Scientist: The target is a toxin from Pseudomonadota, possibly a single domain of it: MSYSLSKKAEEDIIAIYLEGASQFGTRQADHYHQKLEEAFRFLADNPEAARQRTELNPPVRVHPFKSHIILYTANEKGEVFIVRIRHGHEDWIK

The starting design is a 65-residue minibinder: QELSSALQRYIERLAERYKNGDKEVLEFLQREGERLARNKDRLMPGLMRALEKNGMLDYVKKYMQ

Where do they meet?

Colleague: The binder's first two helices lie against a mostly helical surface. The target offers Ile14, Tyr17 and Leu18 in the middle, with polar residues such as Glu10, Glu11, Ser22, His33 and Glu37 around them. Every structure and binding outcome here is a computational prediction, not a measurement.

Scientist: What happens in the first round, with A6W, L7H and L36M?

Colleague: Binder Ala6 touches target Glu37, Leu7 rests on target Ile14, Tyr17 and His33, and Leu36 meets target Leu18. The modelled interaction gets weaker. The tryptophan reaches more of the target, but the histidine leaves Ile14 while hydrogen bonding to His33, and the methionine lets go of Leu18. The lost packing may outweigh the gains.

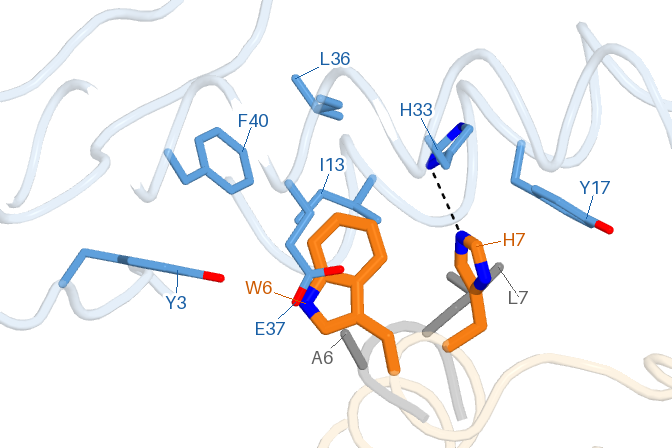
L7H and A6W near target Tyr17, His33 and Glu37, with old side chains gray, new ones orange and target residues blue. Here and below, any dashes link polar atoms that lie close in one sampled model; the discussion ignores those that don't recur across predictions.

Scientist: What about F28P with L43Q?

Colleague: Phe28 in the binder's second helix covers target Glu11 and Ile14, and Leu43 in the following loop touches target Ala21. The pair is predicted to be strongly deleterious. No reliable bound arrangement emerges. Proline could disrupt the helix as well as remove the ring, though the glutamine may contribute.

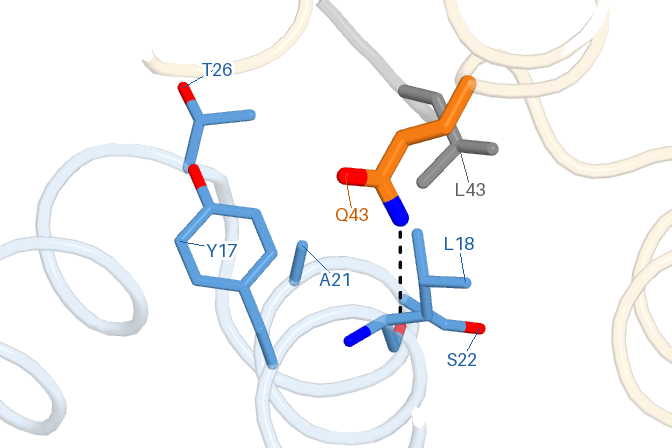
L43Q beside target Leu18, Ala21 and Ser22.

Scientist: And L14K alone?

Colleague: Leu14, in the binder's first helix, only grazes target Glu11 and Ile14. The mutation is computed to be highly unfavorable, leaving the binder's placement uncertain. Such light contacts don't explain that; perhaps the leucine supports the binder's own core, where a charge would be costly.

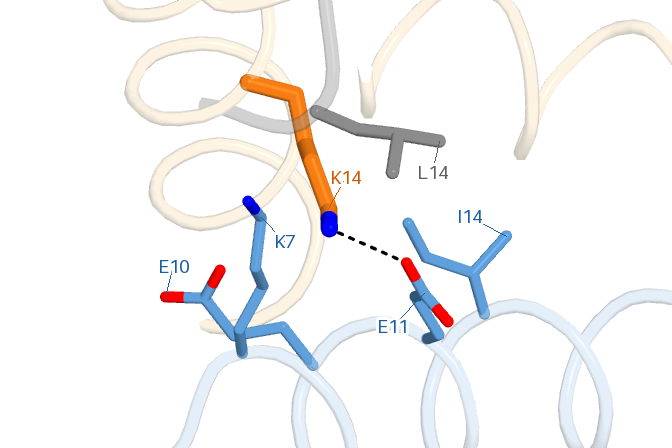
L14K near target Glu11 and Ile14.

Scientist: How does L7H fare with E32L?

Colleague: Binder Leu7 sits on target Ile14, Tyr17 and His33, while Glu32 in the second helix lies against target Ala15 and Leu18. The modelled interaction weakens. Histidine again gives up Ile14, the new leucine hardly reaches Leu18, and binder Tyr10 loses its hydrogen bond to target Glu37. Either mutation could be responsible.

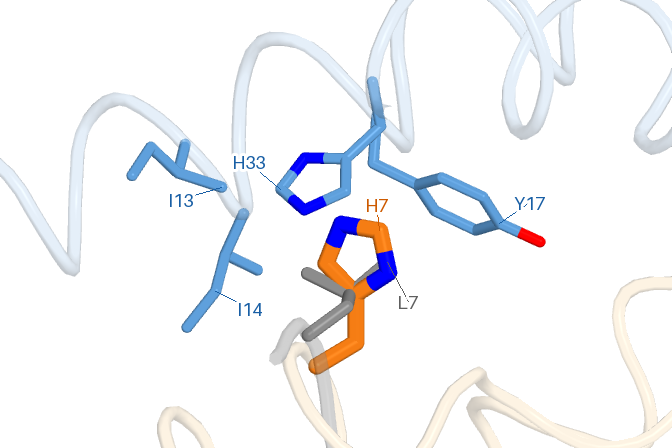
L7H among target Ile14, Tyr17 and His33.

Scientist: What do L14H and E24Q do?

Colleague: Binder Leu14 skims target Glu11 and Ile14, and binder Glu24 sits near the like charge of Glu11. The prediction is strongly deleterious, with no dependable complex. Removing a repulsion ought to be harmless, so I suspect the polar replacement at position 14, as with lysine.

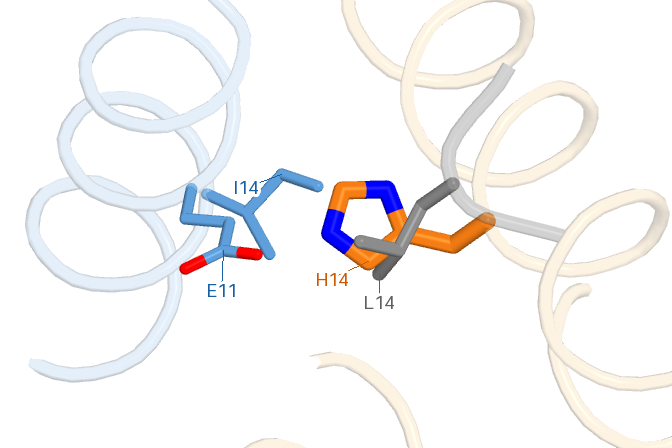
L14H beside target Glu11 and Ile14.

Scientist: And A6S with L7Q?

Colleague: Early in the first helix, the alanine touches target Glu37, and the leucine target Ile14, Tyr17 and His33. The modelled interaction gets stronger, and this becomes the running best. Serine hydrogen bonds to target His33, while glutamine keeps contact with Tyr17 and His33. The new bond may compensate for leaving Ile14, but neither mutation is isolated.

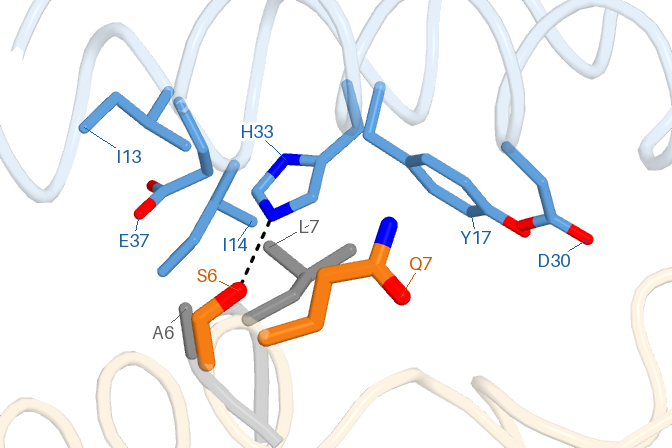
L7Q and A6S near target Tyr17, His33 and Glu37.

Scientist: What does N39S do on that background?

Colleague: Asn39, late in the binder's second helix, leans on target Ser22. The mutation is computed to be unfavorable. The shorter serine scarcely reaches Ser22, and binder Arg42 loses its packing and backbone hydrogen bond there, which probably loosens this end of the interface.

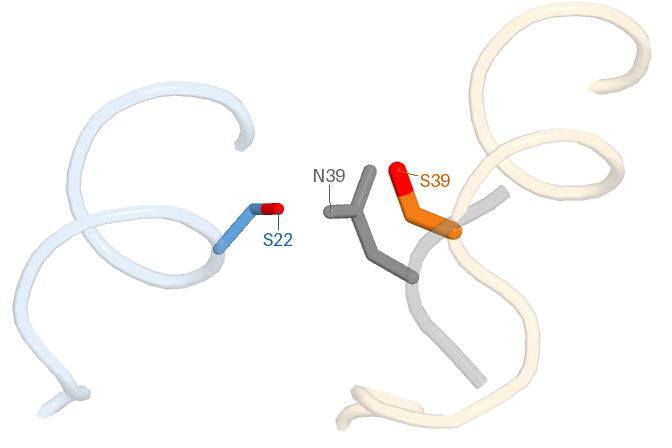
N39S beside target Ser22.

Scientist: How about S4Y, I11N and E24I?

Colleague: Binder Ser4 brushes target His33, Ile11 rests on target Ile14, and Glu24 lies near target Glu11. The modelled interaction becomes much weaker, and the binder has no trustworthy position. A polar asparagine against hydrophobic Ile14 is one plausible cause among the three.

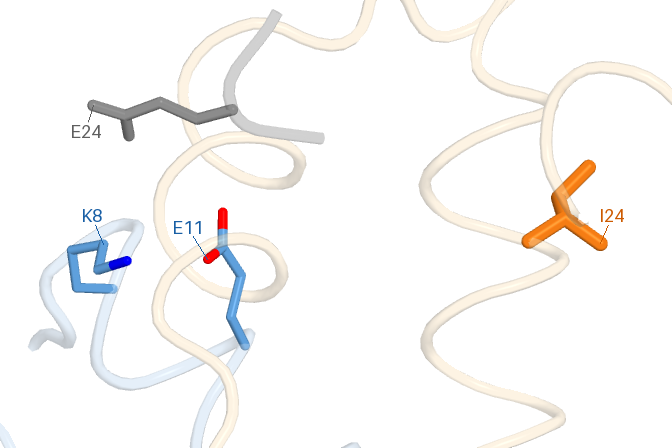
E24I near target Lys8 and Glu11, with the variant laid onto the earlier design's pose.

Scientist: And N20A?

Colleague: Asn20, in the binder's first helix, has no lasting contact with the target. The mutation is predicted to be beneficial and joins the running best. Alanine makes no lasting contact either, so the interface offers no explanation. Its preference for helices may steady the binder.

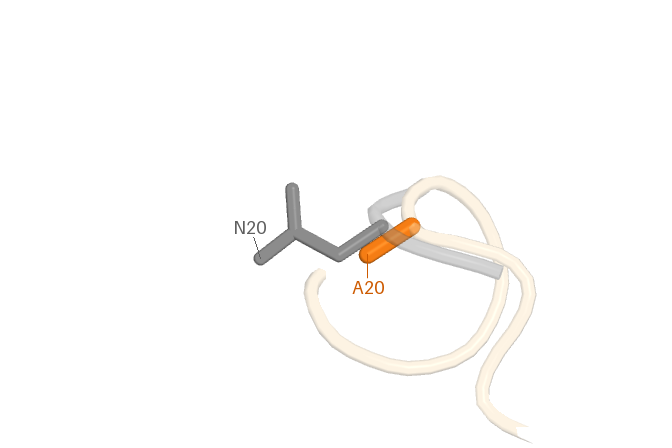
N20A, with no target residue close enough to be drawn.

Scientist: What comes of Q7L, E32M and N39S together?

Colleague: Binder Gln7 now hydrogen bonds to target His33, Glu32 touches target Ala15 and Leu18, and Asn39 meets target Ser22. The combination is computed to be favorable, and all three are carried forward. Leucine again spans target Ile14, Tyr17 and His33, methionine lies on Leu18, and serine hydrogen bonds to Ser22. Better hydrophobic coverage is a likely reason. Since N39S alone is predicted to be deleterious, either its setting matters or the others offset it.

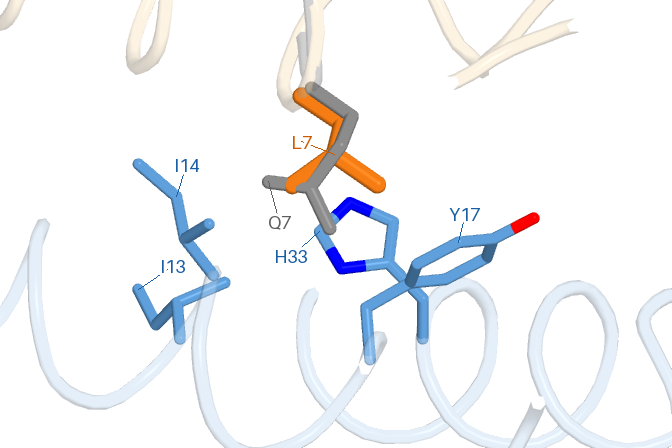
Q7L among target Ile14, Tyr17 and His33.

Scientist: What about R13H?

Colleague: Arg13, in the binder's first helix, forms a salt bridge with target Glu10. The mutation is predicted to be neutral, so arginine stays. Histidine hydrogen bonds to Glu10 and lies against it, apparently a fair exchange.

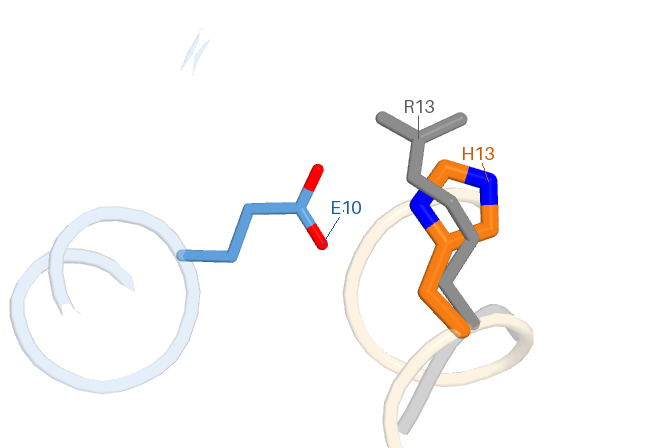
R13H beside target Glu10.

Scientist: And R42M?

Colleague: From a binder loop, Arg42 hydrogen bonds to the backbone of target Ser22 and Gln23 and touches Ser22, Phe24 and Gly25. The modelled interaction is about unchanged, and the running best stands. Methionine keeps only the Ser22 contact, suggesting that those peripheral bonds add little over bonds to water.

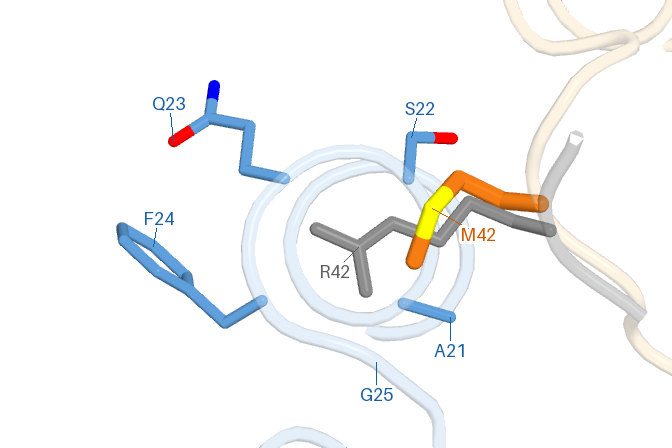
R42M near target Ser22, Gln23, Phe24 and Gly25.

Scientist: How does L7V fare?

Colleague: Binder Leu7 bridges target Ile14, Tyr17 and His33. Valine is computed to be unfavorable. It reaches only His33, and binder Tyr10 loses its hydrogen bond to target Glu37, although binder Ser6 gains one. Valine is probably too short here, and it also suits helices less well.

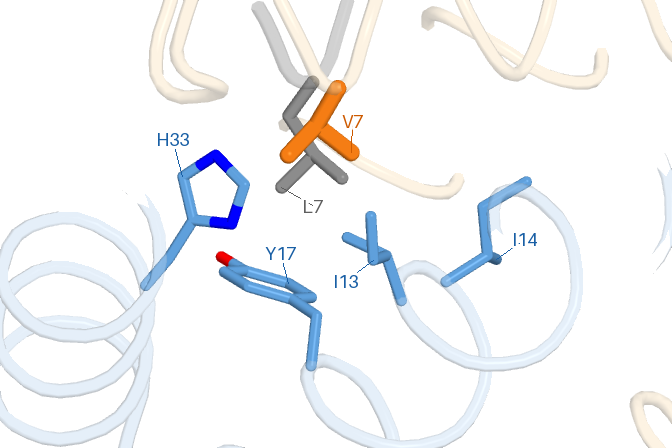
L7V among target Ile14, Tyr17 and His33.

Scientist: What of S6N with E24D?

Colleague: Binder Ser6 hydrogen bonds to target His33 and touches Glu37, while binder Glu24 just brushes target Lys8. The pair is predicted to be neutral and isn't kept. Asparagine bonds to target Glu37 instead, and aspartate has no steady partner. One hydrogen bond seems to substitute for another.

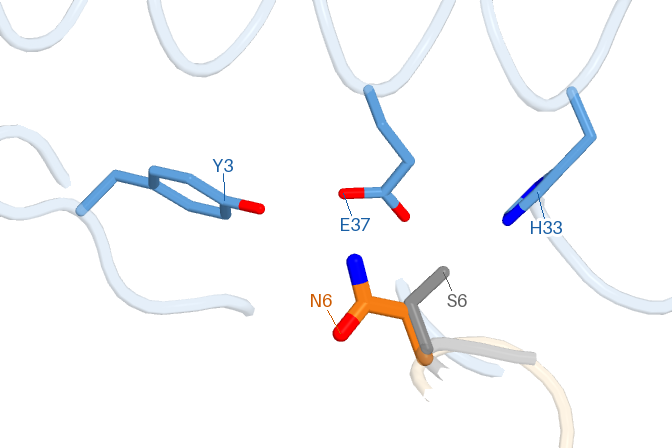
S6N near target His33 and Glu37.

Scientist: And Y10R, D22E and M32E?

Colleague: Binder Tyr10 nestles among target Leu5, Glu10, Ile13, Ile14 and Glu37, hydrogen bonding to the last. Binder Asp22, in a loop, has no steady partner, and Met32 touches target Leu18. The modelled interaction gets weaker. Arginine forms salt bridges with target Glu10 and Glu37, binder Glu22 pairs with target Lys7, and binder Glu32 touches target Ala15 and Leu18. However, the Leu5 contact goes, and binder Leu7 and Ile11 both leave target Ile14. The added charge pairs apparently cannot replace that packing.

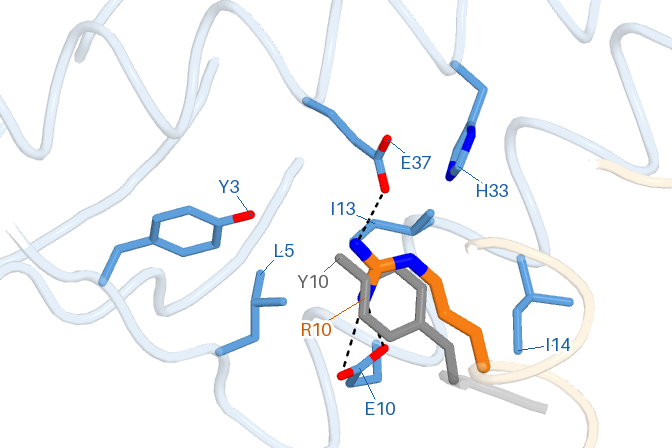
Y10R among target Leu5, Glu10, Ile13, Ile14 and Glu37.

Scientist: What happens with Y10V, F28R and R42L?

Colleague: Binder Tyr10 fills that same pocket, Phe28 covers target Glu11, Ile14 and Ala15, and Arg42 meets target Ser22 through Gly25. This round is computed to be highly unfavorable. On the target, valine reaches only Glu10 and Ile14, arginine pairs with Glu11 but leaves Ile14 and Ala15, and leucine touches Ala21 and Ser22. Losing both aromatic rings is the likely cost, given that position 42 tolerates methionine.

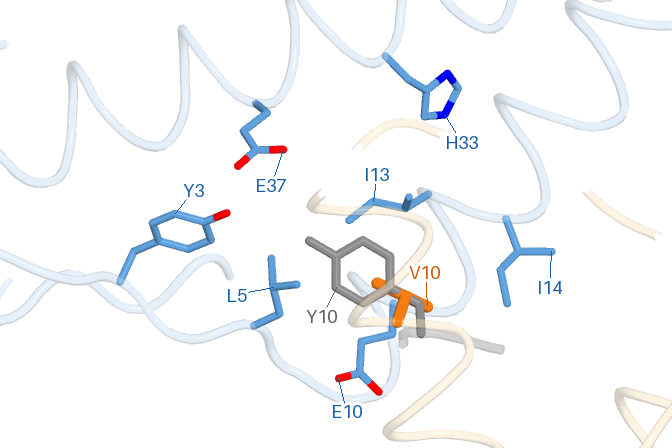
Y10V among target Leu5, Glu10, Ile13, Ile14 and Glu37.

Scientist: And F28I alone?

Colleague: Binder Phe28 lies across target Glu11, Ile14 and Ala15. The modelled interaction holds about level, and phenylalanine stays. Isoleucine touches only Glu11, so the ring's wider reach appears dispensable, at least with a hydrophobic replacement.

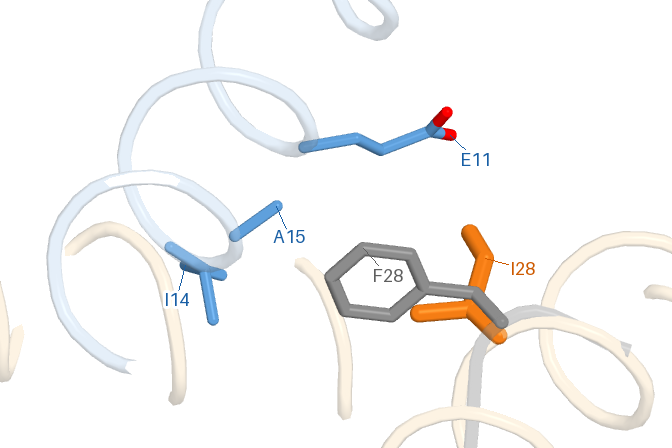
F28I near target Glu11, Ile14 and Ala15.

Scientist: Which design comes out best overall?

Colleague: The one from round ten, which differs from the start by A6S, N20A, E32M and N39S. Its modelled interaction is far stronger than the starting design's, and its interface is predicted with confidence: QELSSSLQRYIERLAERYKAGDKEVLEFLQRMGERLARSKDRLMPGLMRALEKNGMLDYVKKYMQ

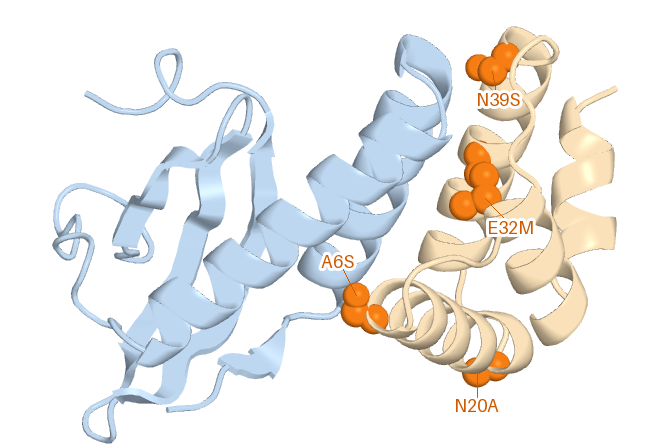
The whole final complex, with the target pale blue, the binder pale orange and side chains that differ from the start as orange spheres.

Scientist: So what does this target want from a binder?

Colleague: The predictions favor hydrophobic cover over target Ile14, Tyr17 and Leu18, supplied by binder Leu7, Ile11, Phe28, Met32 and Leu36. Position 7 prefers leucine's reach to valine's, though glutamine serves alongside Ser6, and position 28 accepts isoleucine. Binder Tyr10 appears to combine pocket filling with a hydrogen bond to target Glu37, though it is never changed alone.

Around that center, the favored design has small hydrogen-bonding residues at binder positions 6 and 39, facing target His33 and Ser22, with Ser39 a doubtful choice on its own. Positions 13 and 42 allow some variation. Binder Leu14 and Ala20 are favored despite little or no contact, perhaps for the fold's sake. The predictions argue against polar residues at position 14 and, less directly, against histidine at 7, proline in the second helix, and trading central packing for salt bridges.